A histidine juts from a helix of this target, with three binder side chains gathered around it. The target is a Pedobacter cAMP-binding domain, from either CRP or a regulatory subunit of cAMP-dependent protein kinases, and the binder is a 64-residue miniprotein that meets it with two helices. All structures and binding outcomes here are computed predictions, not laboratory measurements.

Target sequence: MESEHFLNSLAGANKPSNELRIQFYKMVEKKVHPKHETILNTGQVSNHIWFLAQGFVMAYIEKDEKKIPYQFWNENEIIVPVNSFFKQLPADGCIEVLEKSTLIAISFTNFSKLTEVFPECNIFLCNLLQNLHYETEKRVLNLTSIDPGERYTLLLKESSFIIRKASVEMIAAYLGVSRKTLNRIRAKKN

Starting binder: GISKRMKRKVLRARRRFRRALAALLATDDEEILERRYQEAFDALAVFLSVLQEEYIEEEERRRQ

Predicted structure:
Amino acid sequence: MESEHFLNSLAGANKPSNELRIQFYKMVEKKVHPKHETILNTGQVSNHIWFLAQGFVMAYIEKDEKKIPYQFWNENEIIVPVNSFFKQLPADGCIEVLEKSTLIAISFTNFSKLTEVFPECNIFLCNLLQNLHYETEKRVLNLTSIDPGERYTLLLKESSFIIRKASVEMIAAYLGVSRKTLNRIRAKKN
Amino acid sequence: GISKRMKRKVLRARRRFRRALAALLATDDEEILERRYQEAFDALAVFLSVLQEEYIEEEERRRQ
């Protein structure tokens, strides 16, 4: 069931062939991860991409023992460490599970085999790129806006799950403000 | 906030990725499709690297 949701997320509006479905199910692995488990460390090459079937996940940079988030994933999203997975280079950030989470993983080797054997898998790459485009547009807006209130409003509009699920500390770090400033911004919304 | 220099760098990388993605999406020719994917992922990798660079610089500015 979760593996079907992963395949459907990759396929988008397209219906995968039965042969592709059978091979895909053999090539993915489901695993339950406890809260605070790190699934990719800075400097590691990512051997996987993941479908987040249940839970909440972040990517962050660690600086002077402080975690500084730059991306979050909600349920039914695909976690792709792009530079590390597609280029097989060391990751420049960490990925951590923020609550008990069920992840469906496909390895780089198995993903590569699927794309080599099944030409229809080019749709997967297209859909991943479009999803990554959407995510990078959100990051650009967060980095180039000078008004913290505006950044918070965008978060409410485009990624409200972050407001609901992340700690005040994580939200403040993500927006690049102090906890005090975040509390002031949130108070204005009442 | 973001310097004028870094903002230009971010926007240039964004434009290159958006062009590569548009070229991929417009491709009907299976013979060049693999090259279009590679070009799009390469442009994306550069773009993400530039975004990460700005994120680090912004955090360093806030600490100083």

Each variant mutates the working design, the best binder so far, and is compared with it.

## Variant 1: L44F and S49F

Problem: What do two phenylalanines, L44F and S49F, do in binder helix 2?

Solution: Computed binding drops sharply. L44 originally rests against the target's V82 and L132, while S49 has no steady partner. The variant cannot be placed reliably, so neither mutation can be singled out.

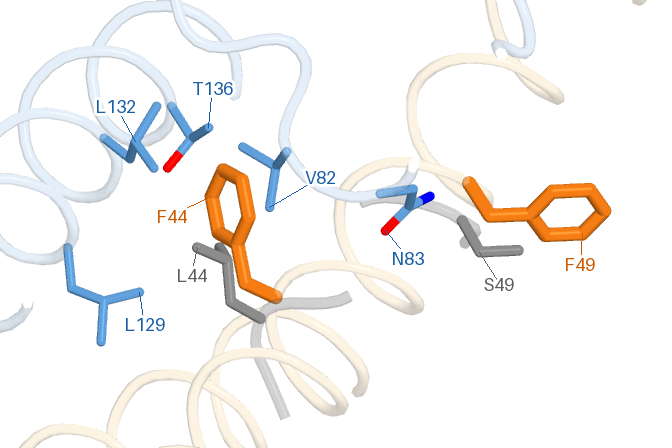
L44F and S49F near target V82, N83 and L132, with old side chains gray, new ones orange and target residues blue. The close-ups each come from a single predicted structure, whose polar contacts are dashed; the description keeps to bonds found in a majority of the models.

## Variant 2: S49D

Problem: How does S49D, which adds a negative charge, fare alone?

Solution: It ranks far lower. The aspartate gains a hydrogen bond to target N83 but sits close to target D92, and contacts elsewhere slip away. Repulsion between the two acids probably outweighs the new bond.

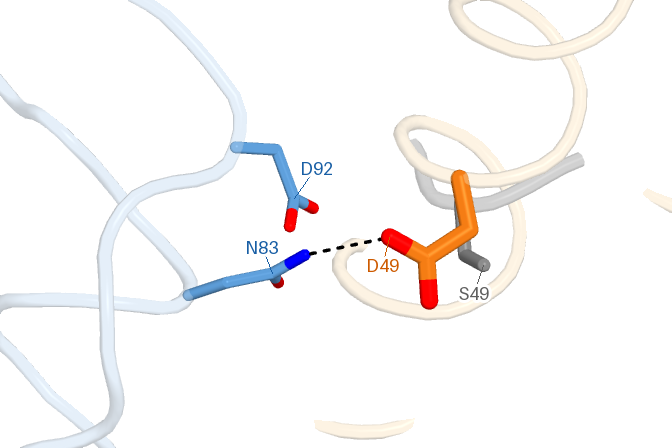
S49D beside target N83 and D92.

## Variant 3: F41I

Problem: What happens when F41I trades a ring on helix 2 for a branched side chain?

Solution: The mutation is predicted to improve binding and joins the working design. F41 touches the target's F86, L125 and L129, whereas isoleucine keeps only F86. The smaller residue may fit more comfortably, though the contacts alone do not explain the gain.

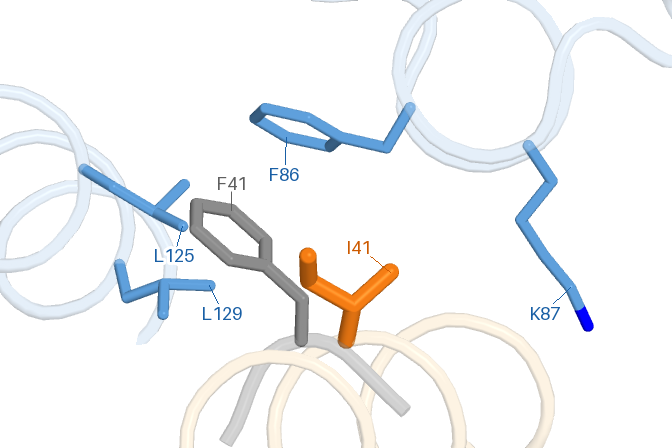
F41I with target F86, L125 and L129.

## Variant 4: F47W and Q52N

Problem: What comes of enlarging one side chain with F47W and shortening another with Q52N?

Solution: Computed binding goes up, and both mutations are carried forward. Tryptophan keeps the phenylalanine's contacts with target T136 and V140 and extends to H133 and E137. N52 stays against target I61, leaves Y70 and hydrogen bonds to R139. The broader ring, the new bond or both could be responsible.

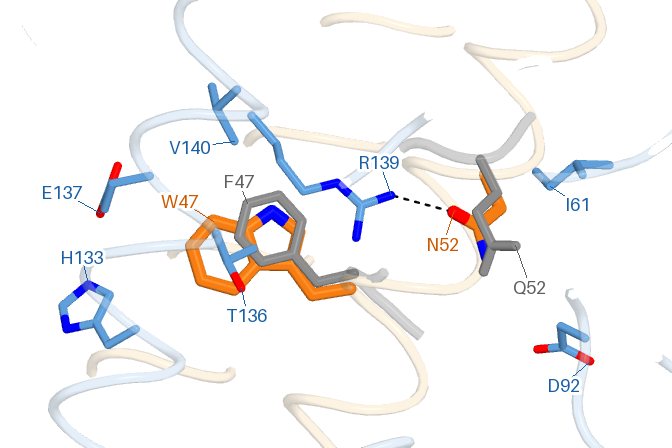
F47W and Q52N among target I61, H133, E137 and R139.

## Variant 5: L44V

Problem: Does removing one carbon, with L44V, matter in the middle of helix 2?

Solution: It is predicted to impair binding severely. Leucine nestles against target V82 and L132, but valine only grazes V82 and L129. It seems too short to fill this hydrophobic patch, and valine also generally favors helices less.

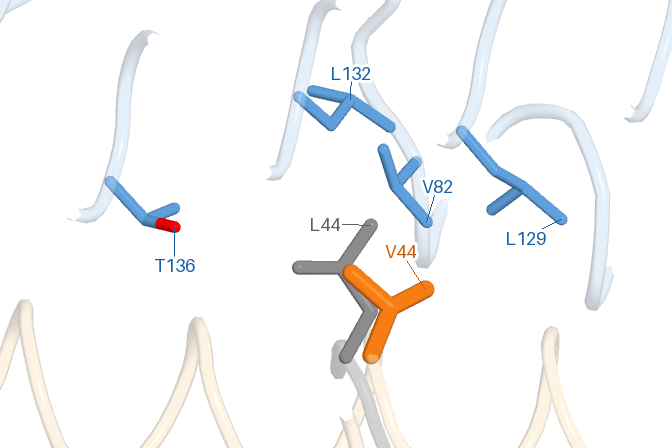
L44V facing target V82, L129 and L132.

## Variant 6: L21Q and D42W

Problem: How do L21Q on helix 1 and D42W on helix 2 work together?

Solution: The pair ranks far lower. In the working design, L21 lies against target Q130 and H133, and D42 forms a salt bridge with target K87. The variant has no dependable modelled position, and losing either the hydrophobic side chain or the charge might be the cause.

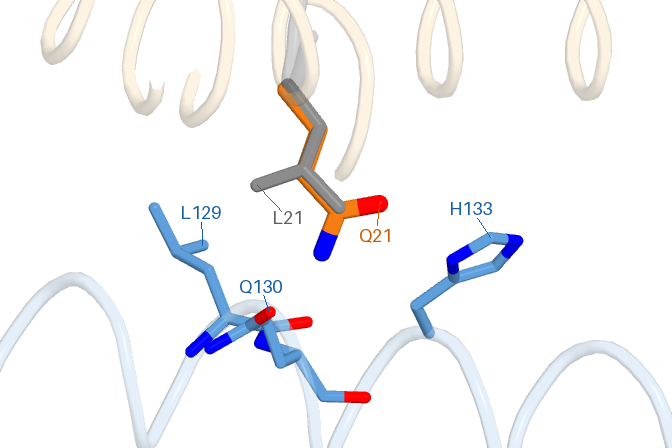
L21Q, laid onto the earlier design's pose, near target L129, Q130 and H133.

## Variant 7: R62Q

Problem: What if R62Q removes a charge near the binder's C-terminus?

Solution: Predicted binding is about the same, so R62 stays. Arginine hydrogen bonds to the backbone of target G176 but lies near the positive R151. Glutamine instead touches target V177 and bonds to the backbone of S178, apparently an even trade.

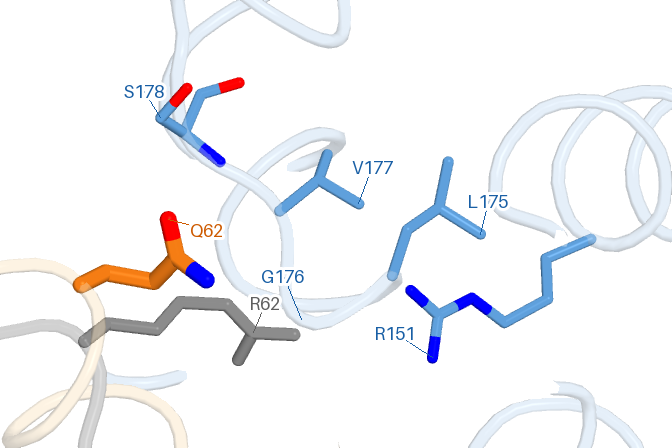
R62Q with target R151, G176, V177 and S178.

## Variant 8: L48Y

Problem: How does L48Y, a polar ring midway along helix 2, compare?

Solution: Computed binding falls steeply. Leucine contacts target V82 and T136, while tyrosine keeps V82, gives up T136 and hydrogen bonds to target Q71. The new bond seems a poor substitute for a well-fitted aliphatic side chain.

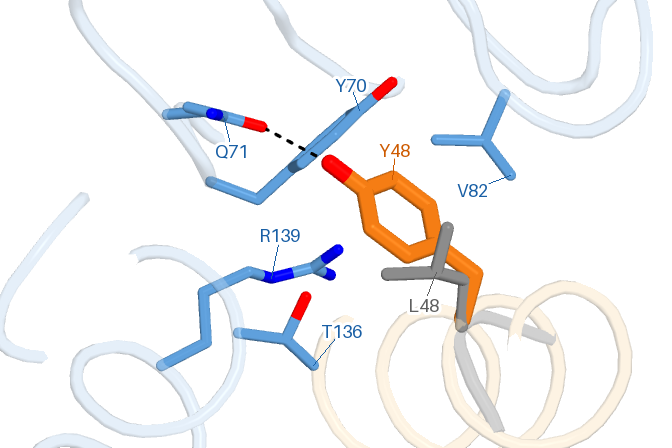
L48Y among target Q71, V82 and T136.

## Variant 9: L51V

Problem: What does L51V do one helical turn farther along?

Solution: The ranking hardly moves, and L51 is retained. Valine loses the leucine's contact with target V140 but still reaches R139 and L143. The binder's W47 also covers V140, which may soften the loss.

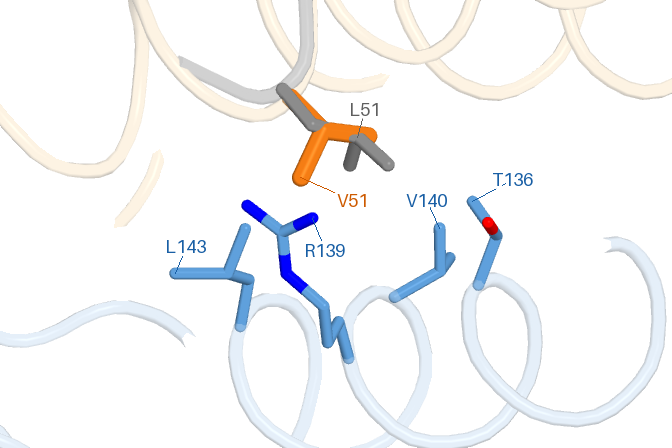
L51V against target R139, V140 and L143.

## Variant 10: L51W and E58W

Problem: What follows from two tryptophans on helix 2, L51W and E58W?

Solution: They are predicted to impair binding greatly. They replace a leucine lying against target R139, V140 and L143 and a glutamate paired with target R151. Crowding is plausible, but no trustworthy complex emerges to show it at either position.

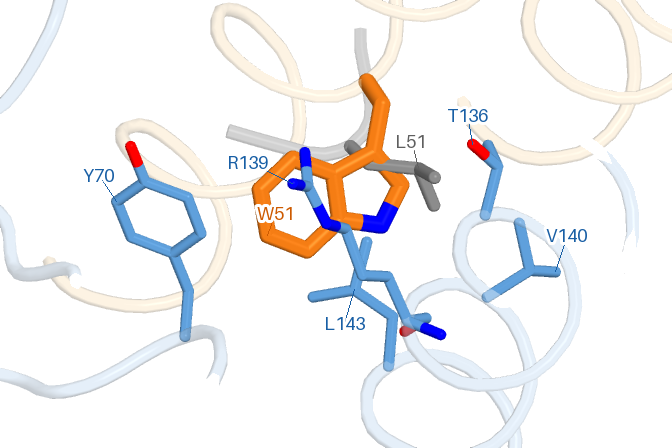
L51W near target Y70, R139, V140 and L143.

## Variant 11: R62K

Problem: What does R62K change by swapping one positive residue for another?

Solution: This variant ranks lower. Lysine still touches target G176 but lacks arginine's hydrogen bond to its backbone. Glutamine makes a backbone bond of its own and holds level, so such a bond may matter in this working design.

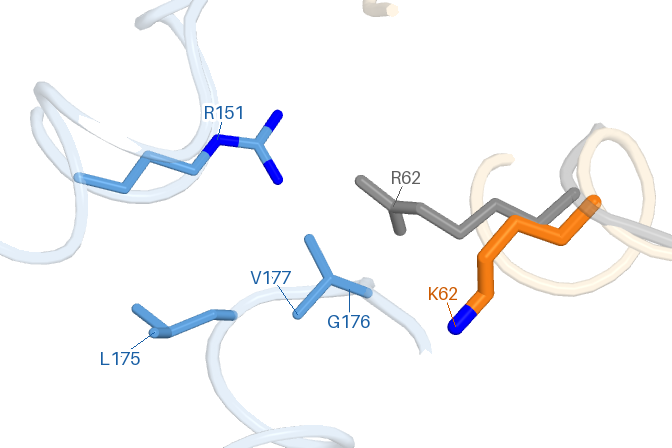
R62K beside target R151 and G176.

## Variant 12: E59W

Problem: How does E59W, an acid turned aromatic late in helix 2, perform?

Solution: Computed binding is essentially unchanged, and E59 remains. The salt bridge to target K66 disappears, but tryptophan keeps the contact with target I68 and hydrogen bonds to the backbone of A173. Gains and losses appear to cancel.

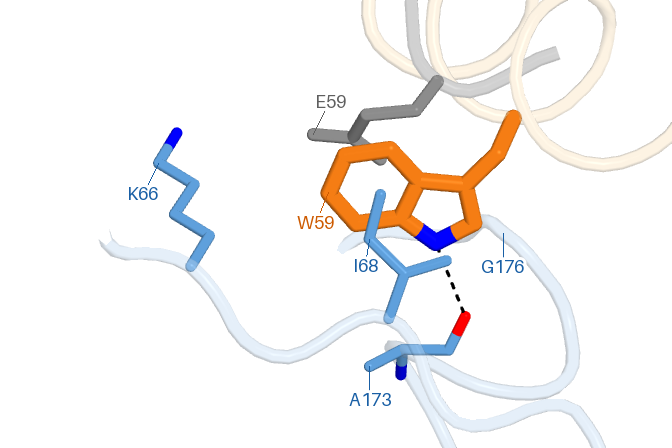
E59W with target K66, I68 and A173.

## Variant 13: A40L

Problem: What is the effect of extra hydrophobic bulk from A40L, earlier in helix 2?

Solution: Predicted binding goes down a long way. Alanine only brushes target L129, and leucine makes fuller contact. However, binder L21 loses target Q130 and H133, and binder R14 stops leaning on target E137. The larger residue may push helix 1 out of position.

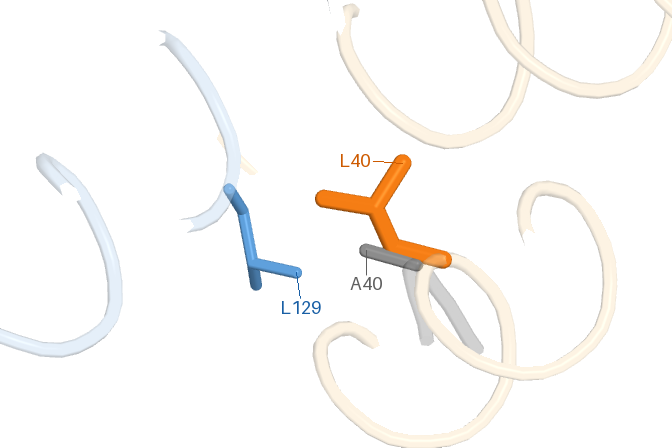
A40L next to target L129.

## Variant 14: E58R

Problem: What happens when E58R reverses a charge late in helix 2?

Solution: It ranks higher and enters the working design. Glutamate's salt bridge with target R151 gives way to a pairing of like charges. In return, arginine hydrogen bonds to the backbones of target N142, Y174 and L175 and lies against L143, L175 and G176. Its several hydrogen bond donors suit backbone carbonyls, which probably more than repays the repulsion.

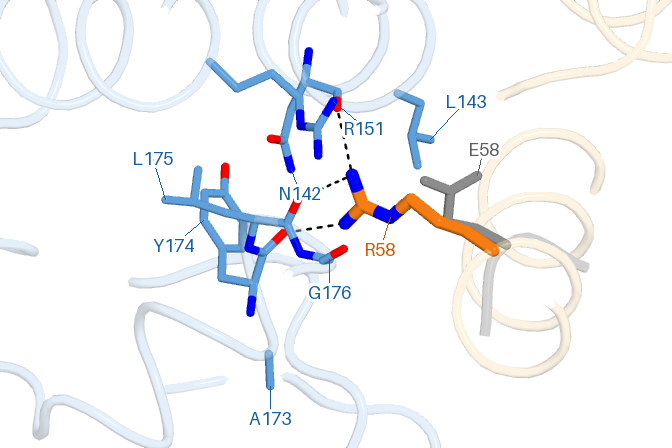
E58R among target N142, R151, Y174 and L175.

## Variant 15: R63Y

Problem: Does R63Y make a difference at the tip of helix 2?

Solution: Computed binding holds about steady, so R63 is kept. Arginine forms a salt bridge with target D64, whereas tyrosine merely skims target K66. That peripheral bridge seems to contribute little.

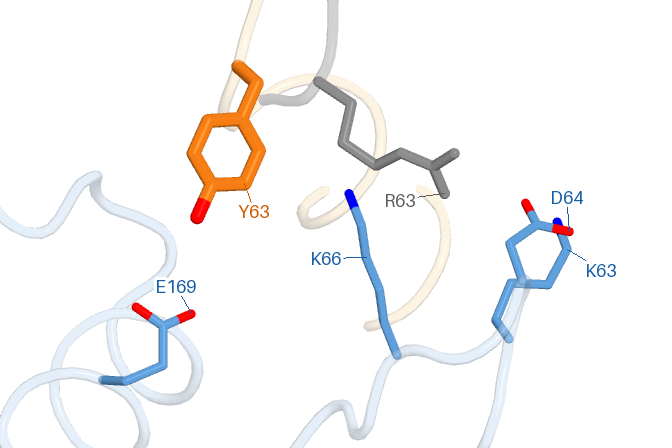
R63Y near target D64 and K66.

## Variant 16: I56M

Problem: How does I56M, a more flexible hydrophobic residue on helix 2, rank?

Solution: It is predicted to impair binding, and I56 stays. Both side chains touch target I61 and K63, although binder R62 loses contact with target G176. The contacts offer no clear explanation.

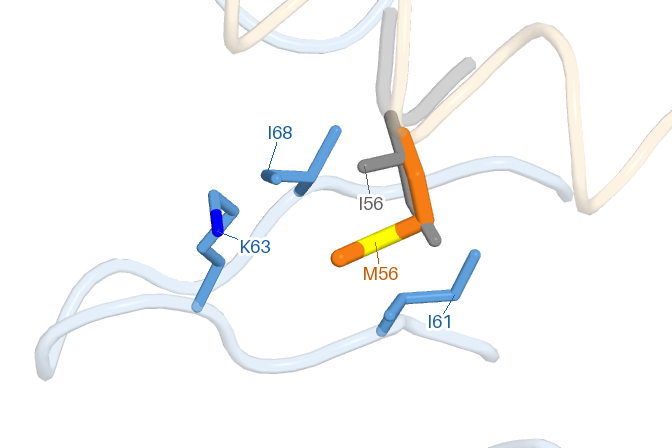
I56M with target I61, K63 and I68.

## The final design

The best design carries F41I, F47W, Q52N and E58R. It ranks far higher than the start, and its interface is predicted with confidence.

Final binder: GISKRMKRKVLRARRRFRRALAALLATDDEEILERRYQEAIDALAVWLSVLNEEYIEREERRRQ

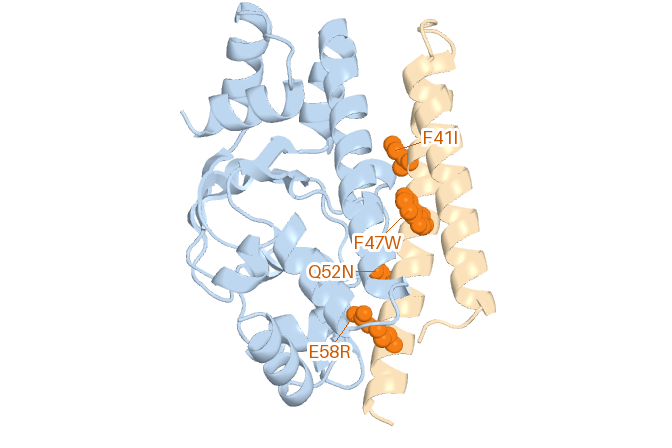
The final complex, with the target pale blue, the binder pale orange and side chains that differ from the start as orange spheres.

## What this target wants

The predictions favor a closely fitted hydrophobic stripe on binder helix 2: alanine at 40, isoleucine at 41 against target F86, and leucines at 44 and 48 over target V82, L132 and T136. Binder position 51 accepts leucine or valine, while 56 prefers isoleucine to methionine. The binder's W47 and N52 are favored as a pair, with the tryptophan joining F17, R18 and L21 around target H133.

Farther along, the predictions favor hydrogen bond donors that reach the target's backbone, above all arginine at binder position 58. Position 62 does better with arginine or glutamine than lysine, at least before E58R, and the salt bridges from 59 and 63 appear replaceable.

The changes to avoid on the binder are leucine at 40, valine at 44, tyrosine at 48 and an acid at 49, close to target D92. Several of these add a contact yet lower computed binding, so any new contact has to be weighed against what it disturbs.